The target was ribonuclease Z from a Flavobacteriales bacterium.

Target sequence, possibly a single domain: MKIEHSENFVIVKKDTNQLENFIISLETKINNQLRDKNMIIDLLDFSELTSDLLKLFLKLIVICQKSNNSFVIVNNHINLNEVSDEMMVVPTIQEAKDIVEMEIIERELGM

Starting antibody Fv, with heavy (HC) and light (LC) chains each numbered sequentially: VH: QVQLLESGAVLARPGTSVKISCKASGFIFSYSTIHWVKQRPGQGLEWIGGNNLFYGIIMYDPKFQGRVTITADTSTSTVFMELSSLRSEDTAVYYCARSAYFRLAYWGQGTLVTVSS VL: DIQMTQSPSSLSASVGDRVTITCKASQDIDKLLSWYQQKPEKAPKSLIYYADLLADGVPSRFSGSGSGTDYTLTISSLQPEDFATYYCLQSLERPYTFGGGTKVEIK

Predicted starting complex, target first:
Amino acid sequence: MKIEHSENFVIVKKDTNQLENFIISLETKINNQLRDKNMIIDLLDFSELTSDLLKLFLKLIVICQKSNNSFVIVNNHINLNEVSDEMMVVPTIQEAKDIVEMEIIERELGM
Amino acid sequence: QVQLLESGAVLARPGTSVKISCKASGFIFSYSTIHWVKQRPGQGLEWIGGNNLFYGIIMYDPKFQGRVTITADTSTSTVFMELSSLRSEDTAVYYCARSAYFRLAYWGQGTLVTVSS
Amino acid sequence: DIQMTQSPSSLSASVGDRVTITCKASQDIDKLLSWYQQKPEKAPKSLIYYADLLADGVPSRFSGSGSGTDYTLTISSLQPEDFATYYCLQSLERPYTFGGGTKVEIK
Repeated sequence: MKIEHSENFVIVKKDTNQLENFIISLETKINNQLRDKNMIIDLLDFSELTSDLLKLFLKLIVICQKSNNSFVIVNNHINLNEVSDEMMVVPTIQEAKDIVEMEIIERELGM
Repeated sequence: QVQLLESGAVLARPGTSVKISCKASGFIFSYSTIHWVKQRPGQGLEWIGGNNLFYGIIMYDPKFQGRVTITADTSTSTVFMELSSLRSEDTAVYYCARSAYFRLAYWGQGTLVTVSS
Repeated sequence: DIQMTQSPSSLSASVGDRVTITCKASQDIDKLLSWYQQKPEKAPKSLIYYADLLADGVPSRFSGSGSGTDYTLTISSLQPEDFATYYCLQSLERPYTFGGGTKVEIK
């Protein structure tokens, strides 16, 4: 996995790992090195992503939510009508950045 | 200070339509999902549908599909629910609610619709 | 559609009692279950989400548990302000479905 740090978030790209192994590694990092970070998960290279496979991220979303941090998935292959309302999936990295910045603002205004 | 302010109570005749508004403030409207929930007098809660404003996806419970139209006006941060061909069983309080963090986190005060017989 | 069977439909308890309310889903809902408190003539209020996480400002006497199809709301020591109707909601699949509700009456 490849990690890019920015001021308000980190971008984690899935490169060659199987999805399940990627999720296990990501969970370890979220609980340690990437604790309390807003997360953008770059899955643009994963064309086989389905709504059932997205459910593997639920635990990670909950971990980030408990620390008041964003969790945004980037993929442009999935049918958005099939995405759970608990998940934020966008087709581009820039849209993910915009969402994170907006959620930071909302946390400061609306709690 | 997230707020959802619904339009006032409505008295309607059978066979007509009603359009309820839900004005949002305190959050970024275009990145939210607004749900509608029905509660008949003395009864439980029933999900009607929702508007995922971010994806542009409108959702309906099949029981209401064909009679309910959910719309939004982003310039006024307002979601609408229109219910047509009103019947006596449509007498209910209608809530709008914003989802957040795996729950319906914020609720409007409710709009009472009374369908006169 | 996922059916939510909530029990009991009503109960009476004394201040200080431990109260347990259950919801059973017709299929595994992956902990995508939330609990709501509603007082008469008021909008519902979120209590618990993701089966066991407390919403902000909710007293610690409220707790949730469960996985798969079976979920529980517990009030560890019932207070007078806990007189209300409680609902579960599954949000795994559309249409989202509420349980039938549990009215808690304080003796």

All structures and binding effects described here were predicted by computation, not measured.

Step 1 made the mutation LC Tyr96→His in CDR-L3, where the tyrosine had hydrogen-bonded to target Asp85. Predicted affinity increased, and this became the working design. Histidine kept the bond and also rested against Asp85, so the smaller ring probably fitted this acidic loop more closely. LC Asp30 gained a salt bridge to target Lys55 and LC Ser91 settled against target Glu86, while HC Met59 lost contact with Asp85.

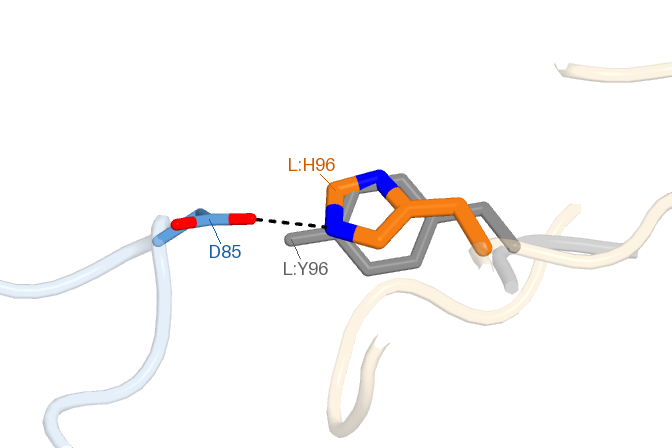
LC Tyr96→His beside target Asp85, with the old side chain gray, the new one orange and target residues blue. The close-ups each come from a single predicted structure, whose polar contacts are dashed; only those that persist from model to model count as bonds in the text.

Step 2 tried HC Phe54→Leu in CDR-H2, replacing a ring that lay against target Met88, Val90 and Ile99. Predicted affinity was about the same, and phenylalanine stayed. Leucine still reached Met88 and Ile99, suggesting that this hydrophobic patch needed neither an aromatic ring nor the Val90 contact.

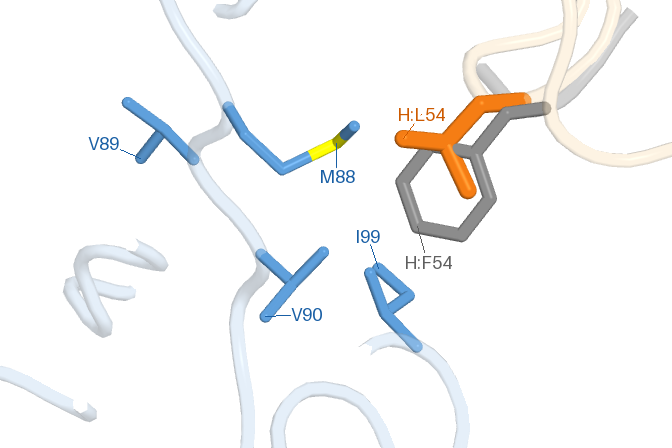
HC Phe54→Leu with target Met88, Val90 and Ile99.

Step 3 combined LC Tyr50→Phe and Leu53→Trp in CDR-L2 with LC Ser91→Thr and Leu92→Tyr in CDR-L3. The old residues had touched target Val62, Lys66, Glu86 and Lys55, respectively. By the model, the variant was far less likely to bind, and it was dropped. Each replacement kept its partner, but LC Asp30 lost its salt bridge and LC Tyr49 its hydrogen bond to target Gln65. The added bulk may have shifted the light chain, though no single mutation could be blamed.

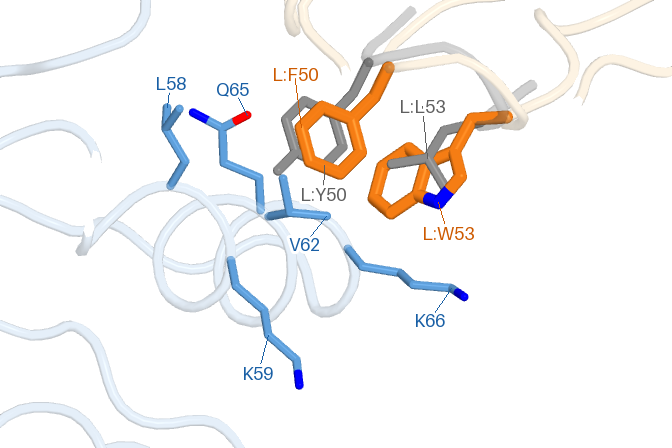
LC Leu53→Trp and Tyr50→Phe near target Val62, Gln65 and Lys66.

Step 4 brought together HC Ile28→Leu, HC Arg98→His, HC Phe102→Tyr and LC Arg94→Lys. On the target, the isoleucine had touched Met102 and Glu106, and the phenylalanine Leu58, Ile61, Val62 and Glu86. The HC and LC arginines had formed salt bridges with Glu106 and Asp85, respectively. The variant scored far below the working design in the prediction and was discarded. It could not be placed reliably on the target, so there were no contacts to explain why these fairly conservative changes fared so poorly together.

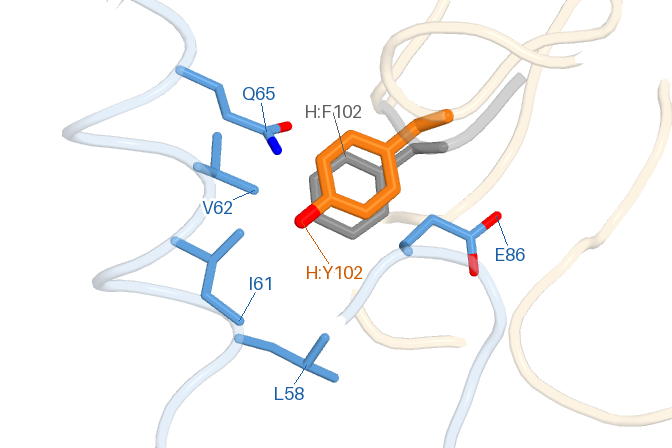
HC Phe102→Tyr with target Leu58, Ile61, Val62 and Glu86.

Step 5 tested HC Tyr31→Arg, HC Arg98→Pro, HC Tyr106→Trp and LC Asp56→Ile. HC Tyr31 had covered target Ile99 and Met102, and HC Arg98 had paired with target Glu106. HC Tyr106 only grazed target Met111, and LC Asp56 had no regular partner. Predicted affinity decreased, and the set was rejected. HC Arg31 formed salt bridges to target Glu103 and Glu106 but left Ile99, while the other new residues made no lasting contact. HC Ile28 also lost its backbone hydrogen bond to Glu106. The new charge pairs apparently could not offset the losses, and proline may have distorted CDR-H3.

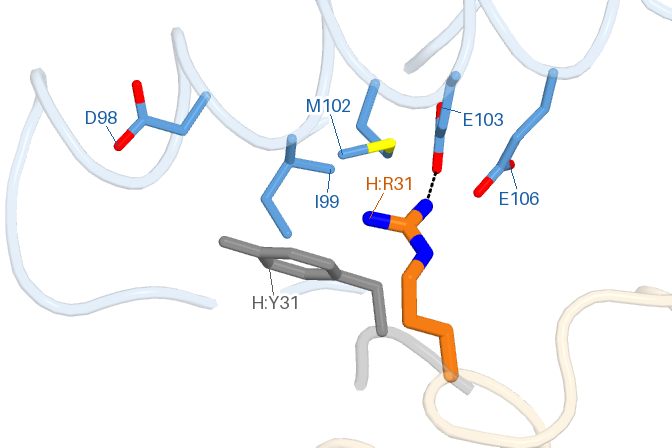
HC Tyr31→Arg near target Ile99, Met102, Glu103 and Glu106.

Step 6 made LC Ser91→Val alone, at a serine hydrogen-bonded to target Glu86. The model found this variant much less likely to bind, so serine was retained. Valine touched Glu86 but had no hydroxyl to offer it, and HC Phe102 and LC Leu32 also lost interactions with that glutamate. Putting a nonpolar group against a carboxylate, in place of its hydrogen-bond donor, was the likely cost.

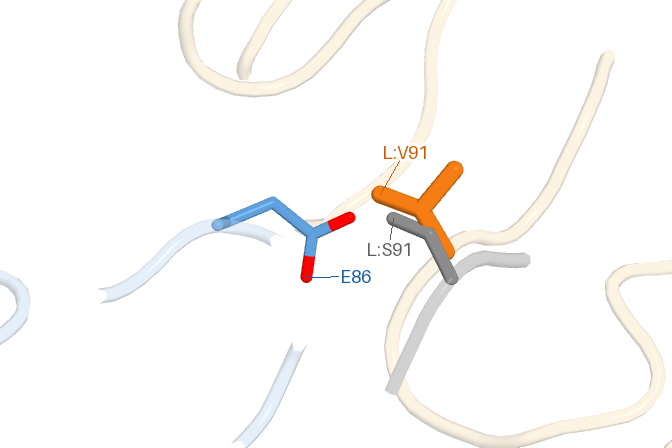
LC Ser91→Val beside target Glu86.

Step 7 joined HC Phe54→Tyr, HC Phe102→Asn, HC Arg103→Leu and LC Asp30→Asn. The phenylalanines had covered the target's Met88 and Val62 patches, respectively. The arginine had brushed target Gln65 and Glu86, and the aspartate had paired with target Lys55. Predicted affinity decreased sharply, and none was kept. HC Tyr54 added a hydrogen bond to target Glu95, but HC Asn102 lost target Leu58, Ile61 and Val62. HC Leu103 sat clear of the target, and LC Asn30 made no salt bridge. Uncovering the hydrophobic helix face was a plausible cause, though it was not isolated.

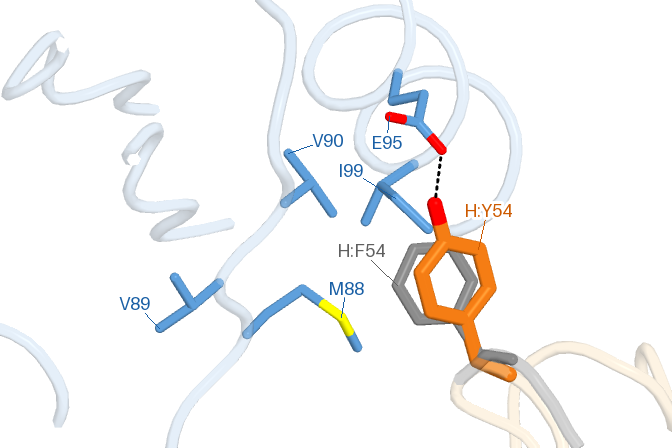
HC Phe54→Tyr with target Met88, Val90, Glu95 and Ile99.

Step 8 took HC Tyr106→Trp by itself, at the CDR-H3 position that had grazed target Met111. Predicted affinity held level, and the working design stood. Tryptophan found no consistent partner, so the position seemed peripheral and an unlikely source of the decrease in step 5.

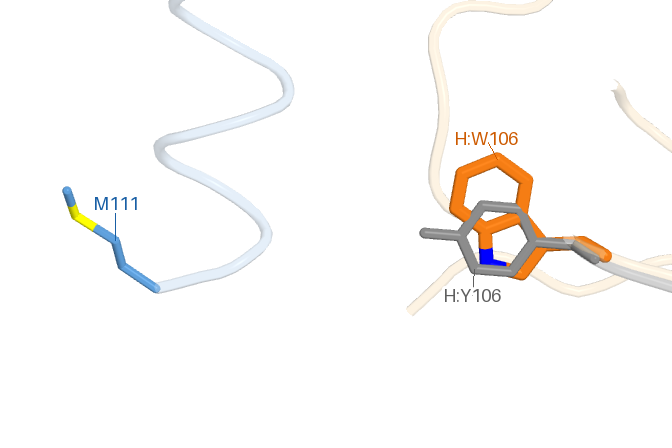
HC Tyr106→Trp near target Met111.

Step 9 introduced LC Asp30→Tyr in CDR-L1, where the aspartate had formed a salt bridge with target Lys55. The variant was more likely to bind, by the model, and became the working design. Tyrosine lay against Lys55, and LC Ser91 gained a backbone hydrogen bond to target Ser84. Lysine has a long hydrocarbon stem, and covering it may have been worth more than a charge pair competing with water.

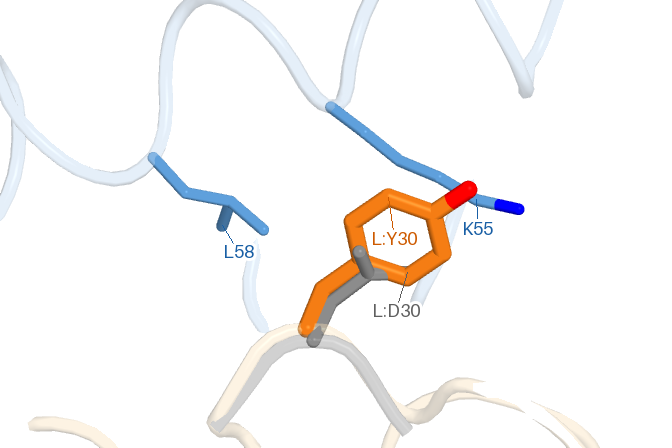
LC Asp30→Tyr with target Lys55 and Leu58.

Step 10 combined HC Tyr31→Asn, HC Phe54→Tyr, HC Phe102→Val and LC Ser91→Arg. The aromatic residues had covered the target around Ile99, Met88 and Val62, respectively, and the serine had bonded to target Ser84 and Glu86. In the prediction it scored far below the working design and was set aside. HC Tyr54 again reached target Glu95, and LC Arg91 formed a salt bridge with Glu86. However, HC Asn31 lost target Ile99, HC Val102 lost target Ile61, and the backbone bonds to Ser84 disappeared. Reduced hydrophobic cover and crowding at the loop could both have contributed.

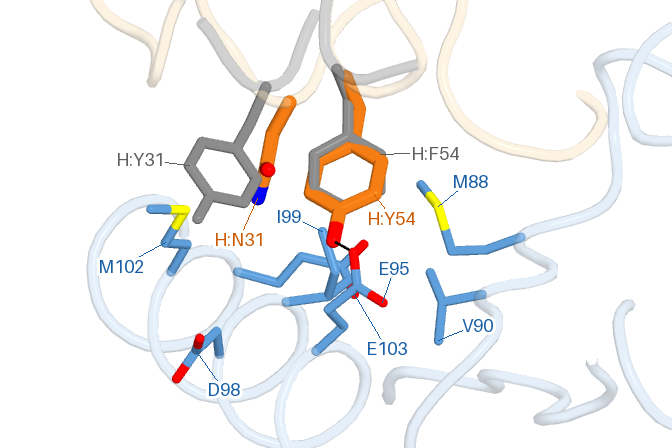
HC Phe54→Tyr and Tyr31→Asn near target Met88, Glu95, Ile99 and Met102.

Step 11 tried LC Arg94→Phe in CDR-L3. The arginine had made a salt bridge with target Asp85 and a hydrogen bond with target Asn81. A large decrease in predicted affinity followed, and arginine stayed. Phenylalanine merely leaned on Asp85, while LC Ser91 and Leu92 lost their backbone bonds to target Ser84. The arginine therefore seemed both to complement the acidic loop and to hold its neighbors in place.

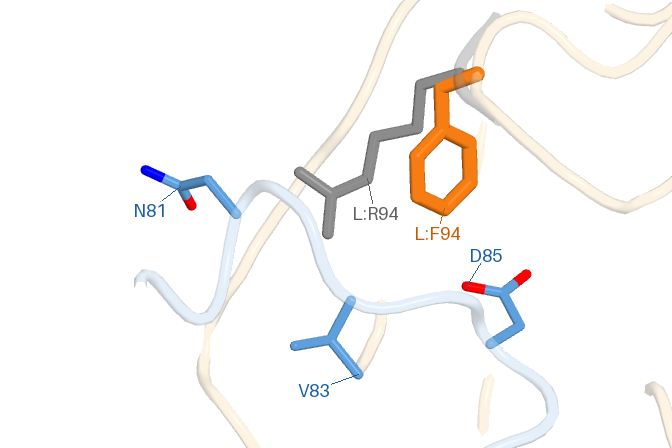
LC Arg94→Phe with target Asn81, Val83 and Asp85.

Step 12 made HC Ile28→Gly, HC Tyr31→Asn, HC Tyr55→Phe and LC Arg94→Leu. HC Ile28 and Tyr31 had lain along the target helix bearing Met102. HC Tyr55 had touched target Leu80, Met88 and Val89, bonding to the Val89 backbone, and LC Arg94 had held target Asp85 and Asn81. The variant was far less likely to bind, by the model, and was abandoned. No trustworthy complex emerged. Given step 11, losing the arginine might have been enough, but the other mutations could not be cleared.

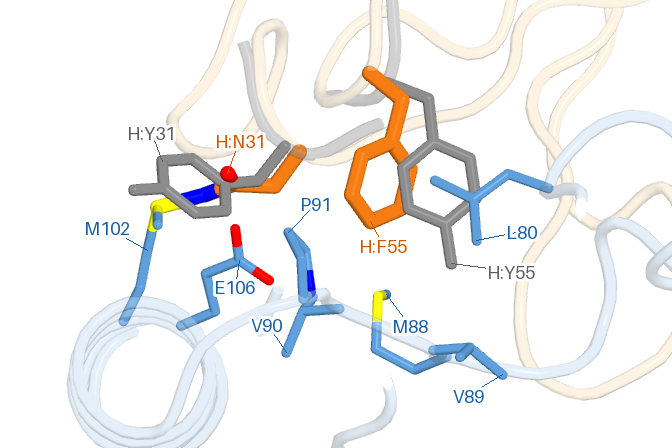
HC Tyr55→Phe and Tyr31→Asn near target Leu80, Met88, Val89 and Met102.

Step 13 changed HC Phe27→Leu and Tyr31→Val in CDR-H1, along with HC Phe54→Val and Tyr55→Arg in CDR-H2. On the target, the rings had respectively skimmed Glu106, covered Ile99 and Met102, covered Met88, Val90 and Ile99, and contacted Leu80, Met88 and Val89. Predicted affinity increased, and the whole set entered the working design. HC Leu27 lightly touched Glu106 and Leu109, HC Val31 kept both partners, and HC Val54 kept Met88 and Ile99. HC Arg55 hydrogen-bonded to the backbone of target Leu80, Val83, Ser84 and Met87. Compact aliphatic side chains may have eased the fit, but no mutation could be credited alone.

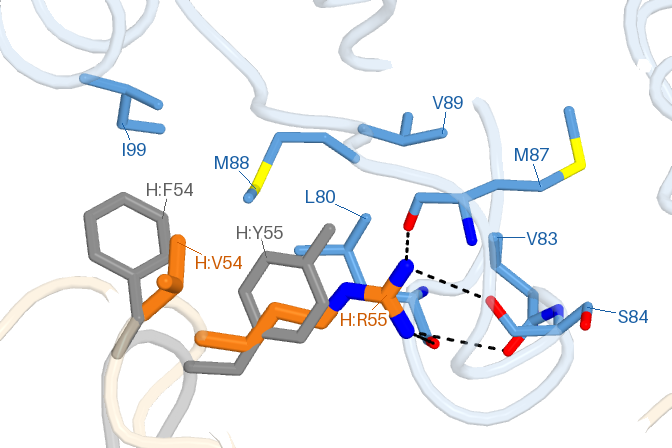
HC Tyr55→Arg and Phe54→Val with target Leu80, Val83, Ser84, Met87, Met88 and Ile99.

Step 14 made HC Arg55→Asn, replacing the side chain bonded to the target backbone between Leu80 and Met87. The variant scored level with the working design in the prediction, and arginine remained. Asparagine only brushed Leu80, so the contacts did not explain the tie. The arginine's hydrogen bonds, however striking, probably did not account for the gain in step 13.

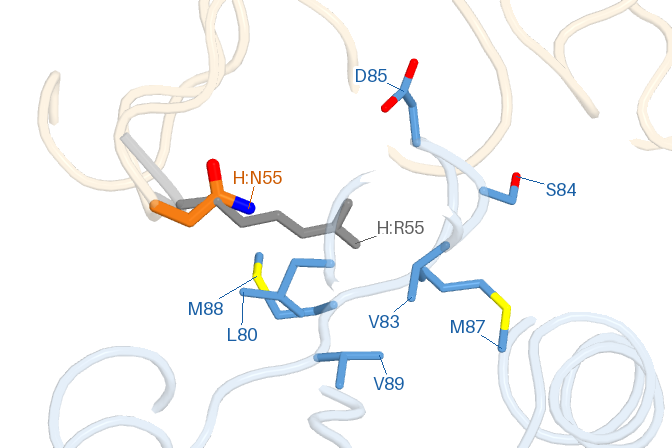
HC Arg55→Asn with target Leu80, Val83, Ser84 and Met87.

Step 15 tested HC Tyr101→Arg in CDR-H3, where the ring had rested on target Gln65. Predicted affinity was essentially unchanged, and tyrosine was kept. Arginine maintained the contact, while LC Tyr49 lost its hold on Gln65, which suggested a forgiving edge of the interface.

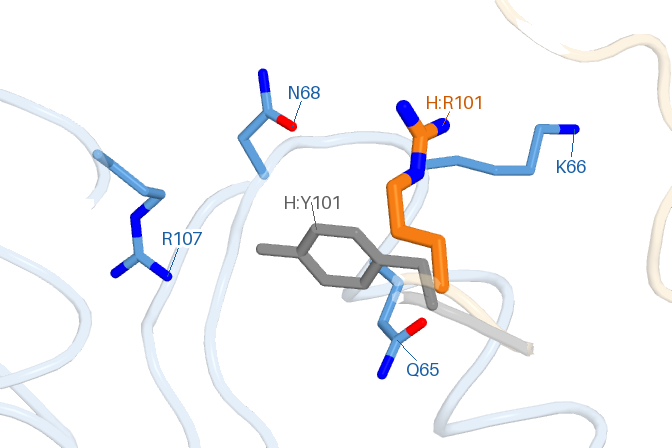
HC Tyr101→Arg near target Gln65 and Lys66.

Step 16 tried HC Tyr101→Leu at the same contact with target Gln65. By the model it was about as likely to bind, and it was not adopted. Leucine touched Gln65 and target Lys66, and LC Tyr49 again let go. Since aromatic, charged and aliphatic side chains fared alike, the position seemed to demand no particular chemistry.

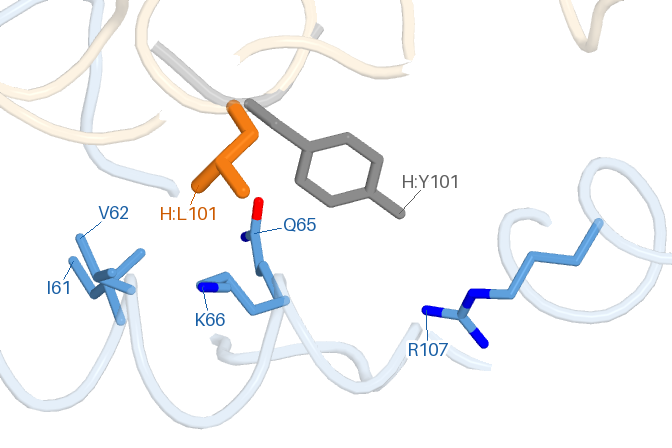
HC Tyr101→Leu with target Val62, Gln65 and Lys66.

Step 17 made HC Ile28→Val in CDR-H1. The isoleucine had touched target Met102 and Glu106, with a backbone hydrogen bond to the latter. Predicted affinity stayed about the same, so isoleucine remained. Valine preserved these interactions and also met target Ile105, so either branched side chain appeared adequate.

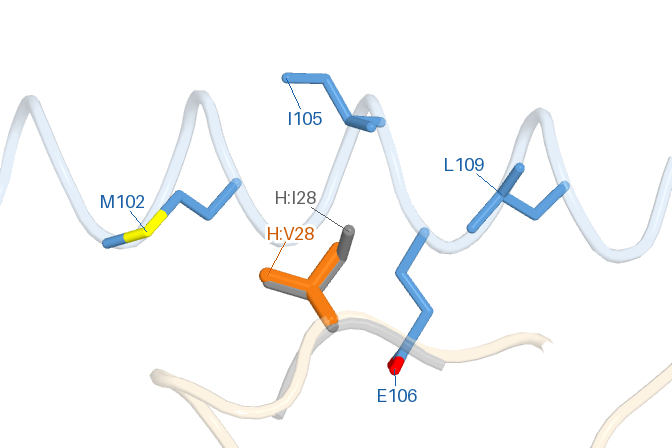
HC Ile28→Val with target Met102, Ile105 and Glu106.

The best design was the one from step 13, carrying LC Asp30→Tyr and Tyr96→His with HC Phe27→Leu, Tyr31→Val, Phe54→Val and Tyr55→Arg. It scored far above the starting antibody in predicted binding, and its interface was modelled with confidence.

Final sequence: VH: QVQLLESGAVLARPGTSVKISCKASGLIFSVSTIHWVKQRPGQGLEWIGGNNLVRGIIMYDPKFQGRVTITADTSTSTVFMELSSLRSEDTAVYYCARSAYFRLAYWGQGTLVTVSS VL: DIQMTQSPSSLSASVGDRVTITCKASQDIYKLLSWYQQKPEKAPKSLIYYADLLADGVPSRFSGSGSGTDYTLTISSLQPEDFATYYCLQSLERPHTFGGGTKVEIK

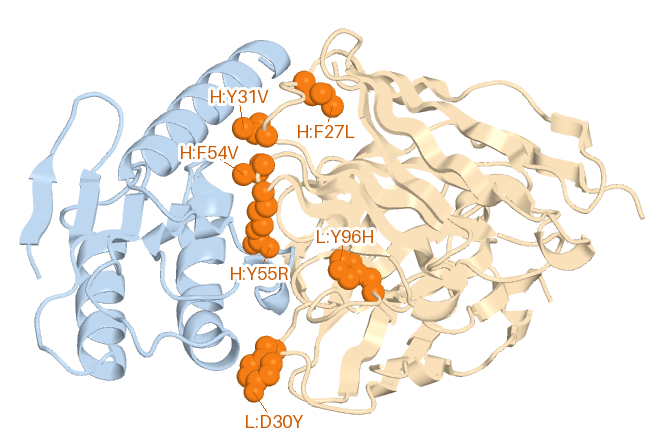
The final complex, with the target pale blue, the binder pale orange and side chains that differ from the start as orange spheres.

Overall, the predictions favored polar partners for the target's acidic loop: LC Arg94 and His96 at Asp85, and the small hydroxyl side chain of LC Ser91 at Glu86. On the neighboring target helix, they favored LC Tyr30 against Lys55 and keeping HC Phe102 over Leu58, Ile61 and Val62. The target surface formed by Met88, Ile99 and Met102 suited hydrophobic residues at HC 28, 31 and 54, where valine was large enough, with HC Arg98 pairing with target Glu106 nearby. HC 55, 101 and 106 tolerated the single substitutions tried.

The clearest things to avoid, by the model, were nonpolar replacements at LC 91 and 94. Shrinking HC Phe102, making HC 31 polar and enlarging LC 53 and 92 also looked unfavorable, though these were only tested alongside other mutations. An added salt bridge or hydrogen bond was not in itself a sign of higher predicted affinity.